Interface edits in a minibinder against an Actinomadura litoris HAD-IA family hydrolase

The binder covers a largely helical surface of the HAD-IA family hydrolase from Actinomadura litoris, with contributions from a strand and nearby loops. Alanine, leucine and isoleucine side chains lie there among polar residues and aspartates. No experimental measurements are used, so all structures and binding effects are computational predictions.

Target sequence: MITRTTCITFDYGGTLSDLYAHPDPELGMRPVTAEAIDTVRALAGQGYRLVLLSNTGPSQDRTRALDRAGVLDVFTALLQSHQTGILKPDPLAYAAVCHAAGCPPEQVMVVGDNYTNDVAGPLAYGMRAAVLRPGGLGPDEHLPYGLHLLRRLTDLPPLLARERQGHRP

Starting binder sequence: DEIDAEELFERLFERFKKLVDEFKANKDDPERAKERFADVIKLFDVARTIFGGASSERIKTMRDSFENSFDNFKKSFKRRFLG

Predicted starting complex, target first:
Amino acid sequence: MITRTTCITFDYGGTLSDLYAHPDPELGMRPVTAEAIDTVRALAGQGYRLVLLSNTGPSQDRTRALDRAGVLDVFTALLQSHQTGILKPDPLAYAAVCHAAGCPPEQVMVVGDNYTNDVAGPLAYGMRAAVLRPGGLGPDEHLPYGLHLLRRLTDLPPLLARERQGHRP
Amino acid sequence: DEIDAEELFERLFERFKKLVDEFKANKDDPERAKERFADVIKLFDVARTIFGGASSERIKTMRDSFENSFDNFKKSFKRRFLG
């Protein structure tokens, strides 16, 4: 038996947005990518609860970017540190996800590219993680238990589909 | 679990008070004041989502105090911006 993921928690920078894209002048930040739009819509349509967990300054309210992209309504909660005063990797940031989504940590998968905030922190809190590495793992990188490798965000729905089908032994 | 919930609530309530103070401090900048108001609304919605089902007597008392403070804050905004 494997634990089923029910909540997906996304970072914004480098995960829902492209760090190499130009900032949108009206948003004041990089917009949500087409890949991210497709991914969050697919996961919401499959019944996953979606939470944003982002360390932000006051000028970086991600609500505006998600609304512009037409996907604000698929998120259960937006947990932004300029509003909450709680930053990753503080364990209370991950506690807030569990409470907002109404699920225990082992049912949460955190998706992001920052090791401290989106891998080490979640794993230490008993969550699962998927690290975004477009170039693949470095030669000295390893996948500890509970960590998954994503080269593209669109790889996430197939990964979760395999989990639902029980593809361990 | 109750300890994480109480610590989380205390941190969010302290943040609420800080955001309210920032709203009040922007007397001469109505756009920034409206941004702080939106932040307070979203923080309160987050806190309500997180603590809506909590059963601890301490958290229930804190939640009631938060709601009262939020109601007073909404009156201040309406008085300033909506008449």
């Amino acid at each position: 038996m494997i634990t089923r993921t029910t909540c997906i928690t996304f970072d914004y920078g480098g995960t829902l947005s492209d760090l190499y894209a130009h900032p949108d002048p009206e948003l004041g930040m990089r917009p949500v990518t087409a890949e991210a739009i497709d991914t969050v819509r697919a996961l919401a349509g499959q019944g996953y609860r979606l939470v944003l967990l982002s360390n932000t300054g006051p000028s970086q309210d991600r609500t505006r970017a998600l609304d512009r992209a037409g996907v604000l309504d698929v998120f259960t909660a937006l947990l932004q540190s300029h509003q909450t005063g709680i930053l990753k990797p503080d364990p209370l940031a991950y506690a807030a996800v569990c409470h907002a989504a109404g699920c225990p940590p082992e049912q949460v998968m955190v998706v992001g590219d920052n090791y401290t905030n989106d891998v080490a922190g979640p794993l230490a809190y008993g969550m699962r993680a998927a690290v975004l590495r477009p170039g693949g793992l470095g030669p000295d990188e390893h996948l500890p238990y509970g960590l998954h490798l994503l080269r593209r965000l669109t790889d996430l729905p197939p990964l979760l589909a395999r989990e639902r089908q029980g593809h361990r032994p | 679990d109750e300890i994480d919930a109480e610590e989380l609530f205390e941190r969010l309530f302290e943040r609420f008070k800080k955001l309210v103070d920032e709203f009040k401090a922007n007397k001469d900048d109505p756009e920034r004041a409206k941004e702080r108001f939106a932040d307070v609304i979203k923080l309160f919605d987050v806190a309500r989502t997180i603590f809506g089902g909590a059963s601890s007597e301490r958290i229930k008392t804190m939640r009631d105090s938060f709601e009262n403070s939020f109601d007073n804050f909404k009156k201040s905004f309406k008085r300033r911006f909506l008449g």

The 83-residue minibinder initially lays its first helix against target T84, G85, I86, L92 and A96, and its second against target D61, L79, Q83, H99 and A100. Each design is made from, and compared with, the best one so far, called the parent.

1. For L8->Y/R11->H/D39->S/V46->I, predicted binding is greatly weakened relative to the parent. Before the edits, binder L8 rests on target A96, binder R11 and D39 make polar contacts with target D90 and H82 respectively, and binder V46 meets target L79. The edited binder cannot be placed reliably, and no single edit can be blamed. The starting design remains the parent.

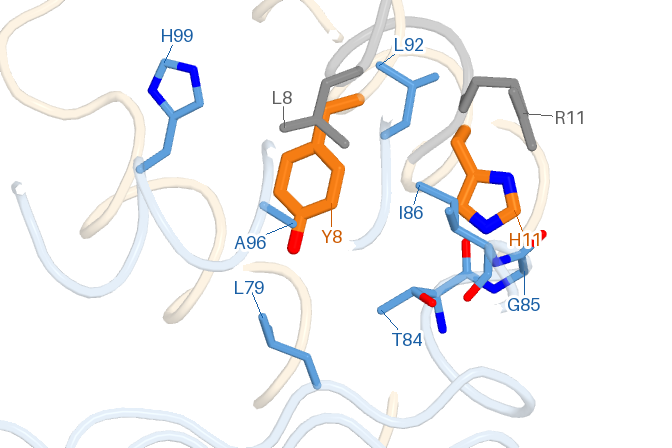
L8->Y/R11->H overlaid on the parent's pose near target I86, L92 and A96, with old side chains gray, new ones orange and target residues blue. Only one of the repeated predictions is pictured each time, with dashes for its possible hydrogen bonds; some don't hold up in repeat predictions, and the text doesn't count them.

2. Swapping in L12->E is expected to leave a far weaker binder. Binder L12 lies against target T84, whereas the glutamate design has no dependable bound arrangement. A likely reason is the cost of removing a charged group from water to fill a site suited to a nonpolar one. L12 stays.

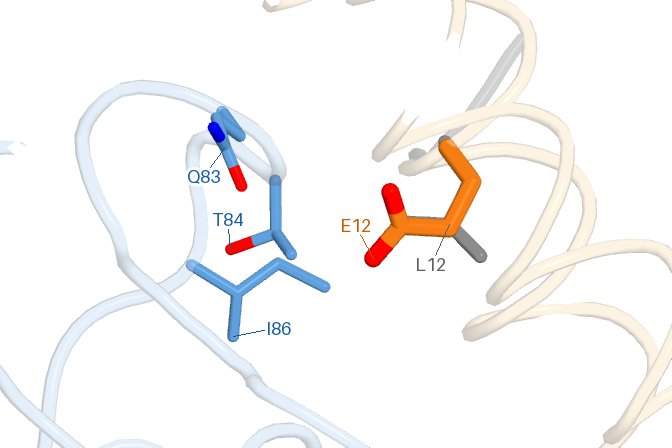
L12->E overlaid on the parent's pose, with target Q83, T84 and I86.

3. Carrying F66->M, the binder is predicted to bind better than the parent. Neither side chain at this third-helix position makes a lasting contact with the target, so the contacts do not explain the gain. This design becomes the parent.

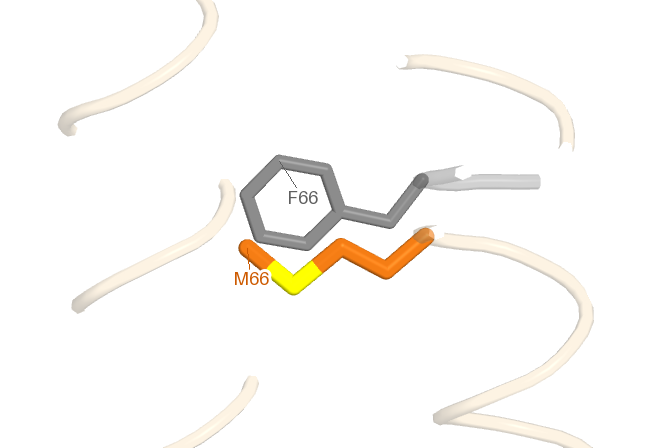
F66->M, with no target residue close enough to be drawn.

4. With R11->L, modelled binding deteriorates sharply. In the first helix, binder R11 lies along target I86 and L92 and forms a salt bridge with target D90. Leucine offers nonpolar surface but lacks arginine's reach and charge, which may be why no convincing complex emerges. The edit is dropped.

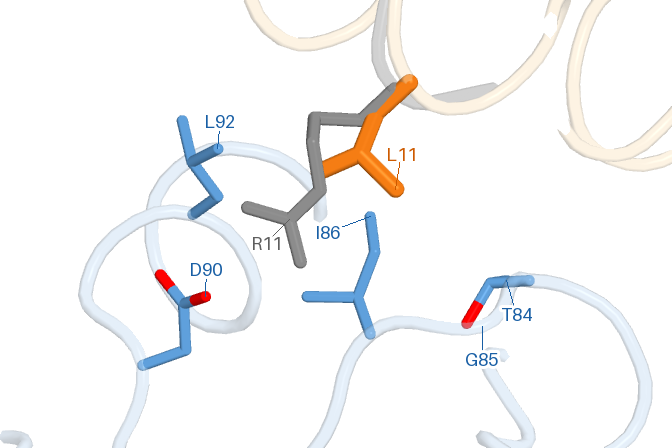
R11->L beside target I86, D90 and L92.

5. Under L12->M, computed binding is essentially unaffected. Where leucine sits against target T84, methionine only grazes target T84 and I86. Set beside the glutamate result, this suggests that nonpolar character matters more here than exact shape. The parent keeps L12.

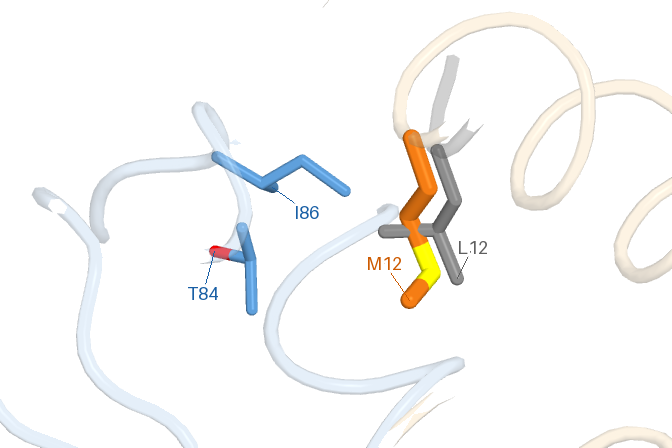
L12->M beside target T84 and I86.

6. For R11->I, predicted affinity is greatly diminished. Isoleucine cannot replace the salt bridge to target D90, and the binder's placement becomes uncertain. Since leucine fares similarly, hydrophobic contact with target I86 and L92 appears insufficient by itself. R11 is retained.

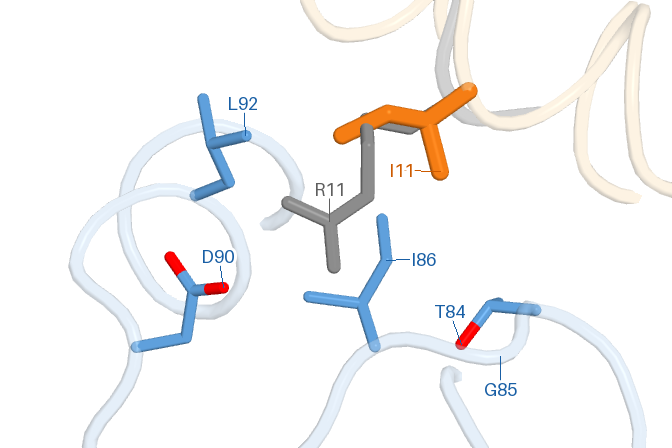
R11->I beside target I86, D90 and L92.

7. The prediction for A5->H/I50->L is weakened binding. Binder H5 leans on target H99, which alanine scarcely reaches. In the second helix, however, L50 keeps isoleucine's contacts with target H99 and A100 but loses A96, and binder T49 parts from target A100. These losses may outweigh the added contact, although the edits' effects cannot be separated. Neither is kept.

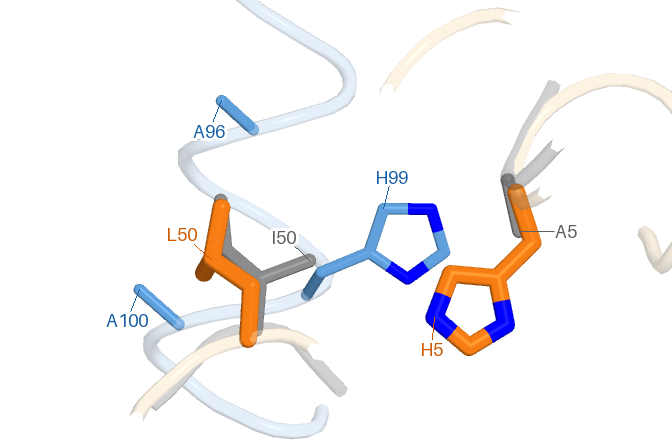
A5->H/I50->L with target A96, H99 and A100.

8. Swapping in R15->N yields a stronger predicted binder. Both side chains at this first-helix position contact target T84 and G85, but the hydrogen bond moves from the backbone of target H82 to that of Q83. Binder L19 and L43 also come to rest on target Q83, suggesting that the shorter asparagine lets both helices settle closer. This design becomes the parent.

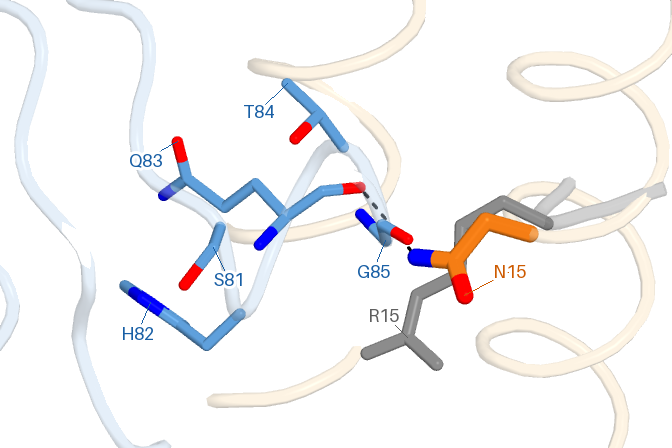
R15->N with target H82, Q83, T84 and G85.

9. Carrying N15->H/D39->S, the binder is expected to bind far worse than the parent. Binder H15 still meets target T84 and G85 but lacks the backbone hydrogen bond. In the second helix, serine removes a like charge near target D61, yet forfeits aspartate's hydrogen bonds to target H82 and Q83. Binder L12 gains contact with target I86, while binder L19, V46 and I50 lose target Q83, L79 and A100, respectively. The missing hydrogen bonds plausibly loosen the interface, but either edit could be responsible. Both are discarded.

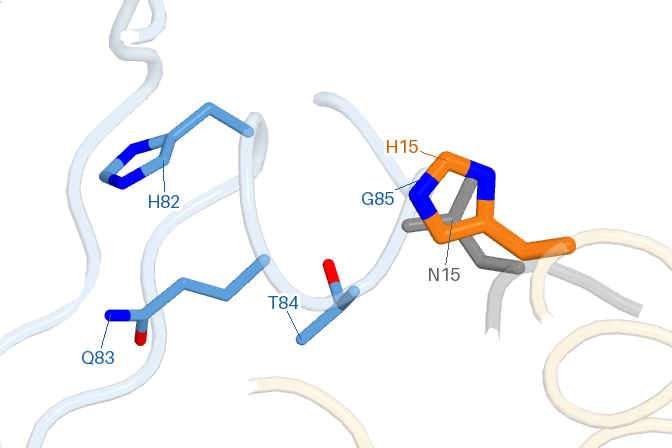
N15->H with target H82, Q83, T84 and G85.

10. With D1->S/F13->L/R36->F/I50->A, modelled binding improves over the parent. Binder positions 1 and 13 have no persistent target contact before or after, and position 36 gives up a glancing one with target P58. Binder A50 retains only target H99, losing A96 and A100, while binder L8 gains target A95 and binder F51 gains target H99. Alanine may make room for these contacts, though this design alone cannot assign credit. All four edits are carried forward.

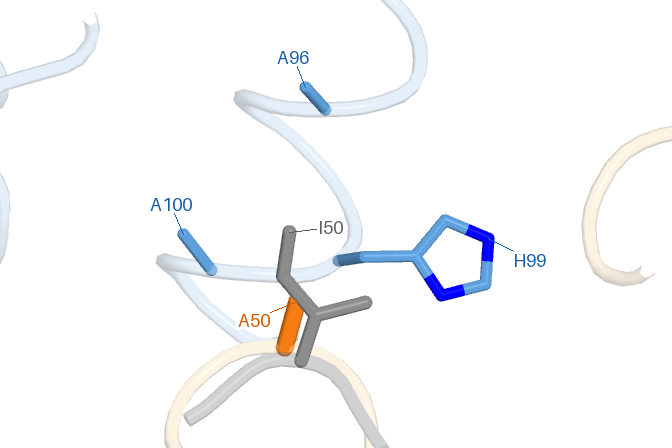
I50->A with target A96, H99 and A100.

11. Under D4->E/R63->K, predicted binding is better. Binder D4, hydrogen-bonded to target Y125 in the starting design, only brushes target L92 in the current parent. Glutamate, longer by one methylene, lies against target A95 and Y125 and restores that bond. Binder position 63, in the third helix, holds no stable target contact either way, making E4 the likelier, though unproven, cause. Both edits enter the parent.

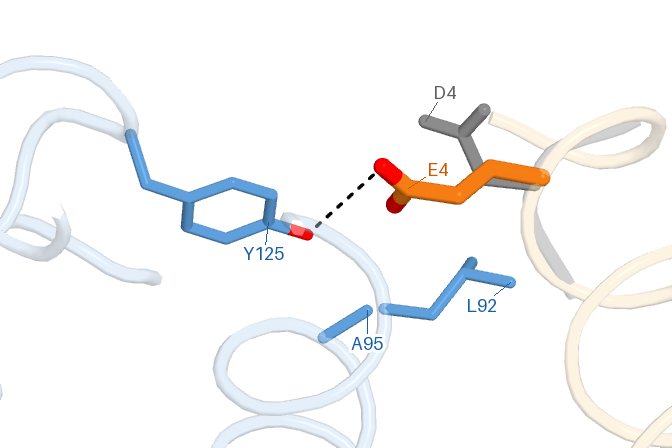
D4->E with target L92, A95 and Y125.

12. For A50->I, computed affinity is diminished. Isoleucine regains target A96 and A100 alongside H99, but binder L8, L43 and F51 lose target A95, T84 and H99, respectively. This reversal isolates position 50 and supports the inference that bulk here compromises the fit elsewhere. A50 stays.

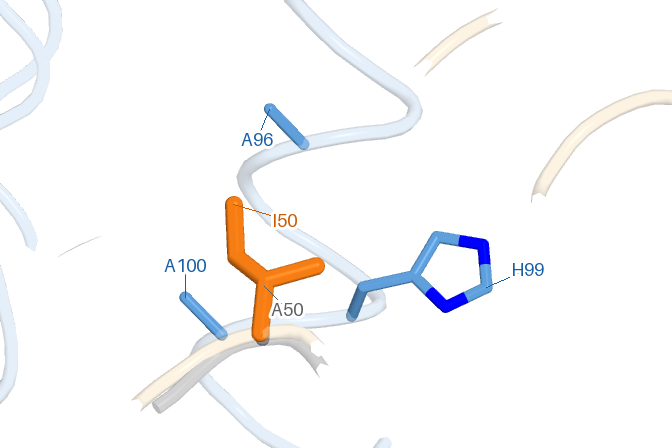
A50->I with target A96, H99 and A100.

13. The prediction for L12->D/N15->L/T49->W/A50->H is greatly weakened binding, with no reliable placement on the target. Judged from the parent, the edits put a charge against target T84, remove the hydrogen bond to the target Q83 backbone, and add bulk at target A100 and H99. Any of these could contribute, and none is kept.

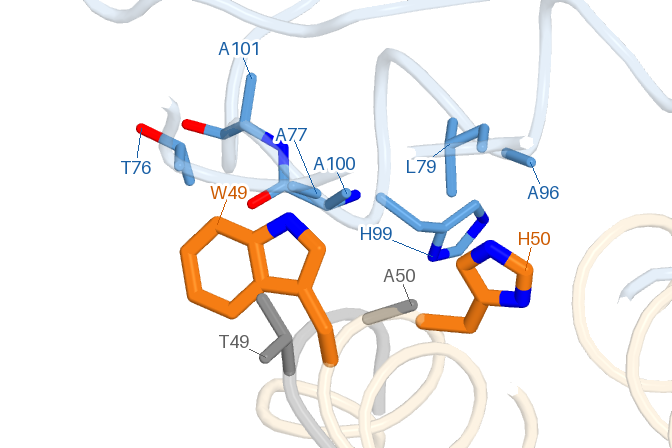
T49->W/A50->H overlaid on the parent's pose, with target L79, A96, H99 and A100.

14. Swapping in E31->K is expected to leave an about equally good binder. Neither residue at this second-helix position steadily engages the target, which probably explains why reversing the charge matters little. The parent keeps E31.

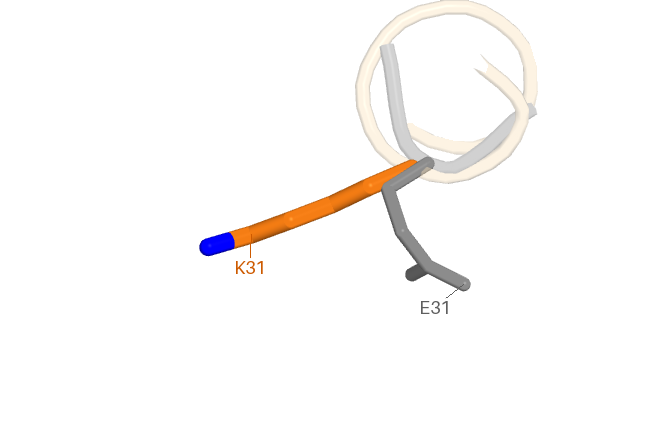
E31->K, with no target residue near enough to be drawn.

15. Carrying L19->T, the binder is predicted to bind far worse than the parent. In the first helix, L19 presses against target Q83. The shorter, more polar threonine loses that contact, and binder L43 also separates from target T84. Leucine thus seems to support the packing of both helices, and it is retained.

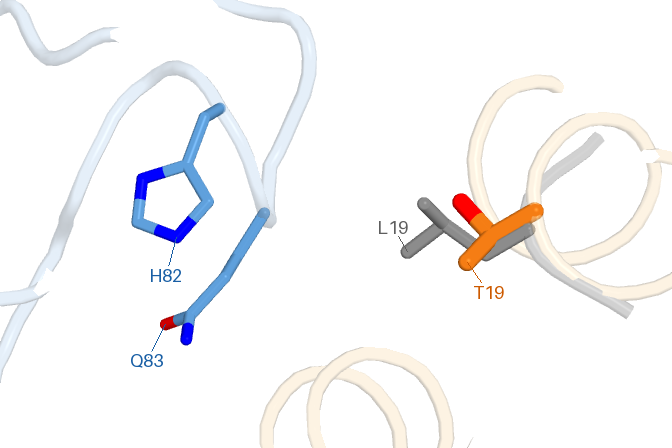
L19->T with target H82 and Q83.

The best overall is design 11, which is predicted to bind far better than the start and has a confidently modelled interface. It carries D1->S/D4->E/F13->L/R15->N/R36->F/I50->A/R63->K/F66->M.

Final binder sequence: SEIEAEELFERLLENFKKLVDEFKANKDDPERAKEFFADVIKLFDVARTAFGGASSERIKTMKDSMENSFDNFKKSFKRRFLG

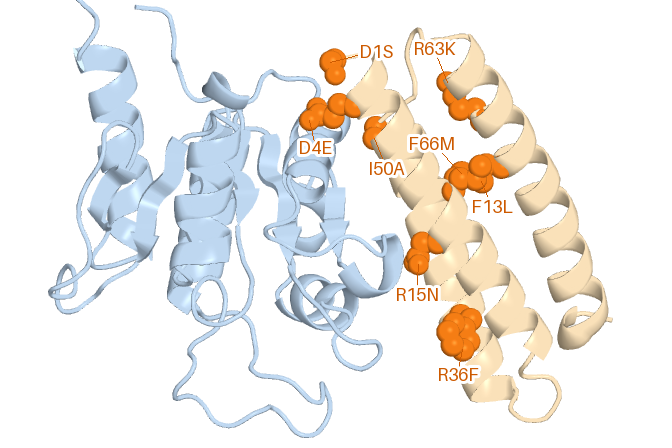
The final complex, with the target pale blue, the binder pale orange and side chains that differ from the start as orange spheres.

The predictions favor a binder that fits closely around target H82 to I86. On the first helix, this means arginine at 11 to pair with target D90, leucine or methionine at 12 beside target T84, asparagine at 15 to bond with the target Q83 backbone, and leucine at 19 against that same glutamine. On the second, the best design uses D39 to hydrogen-bond to target H82 and Q83, K42 to pair with target D61, and L43 for packing, although none is tested alone.

Toward target A95, H99 and Y125, the predictions favor a small residue at binder position 50, which appears to let binder L8 and F51 close in, and probably glutamate at position 4. They disfavor an aliphatic replacement for binder R11, an acid at 12, a short polar residue at 19 and added bulk at 50, even when the larger side chain itself touches more of the target.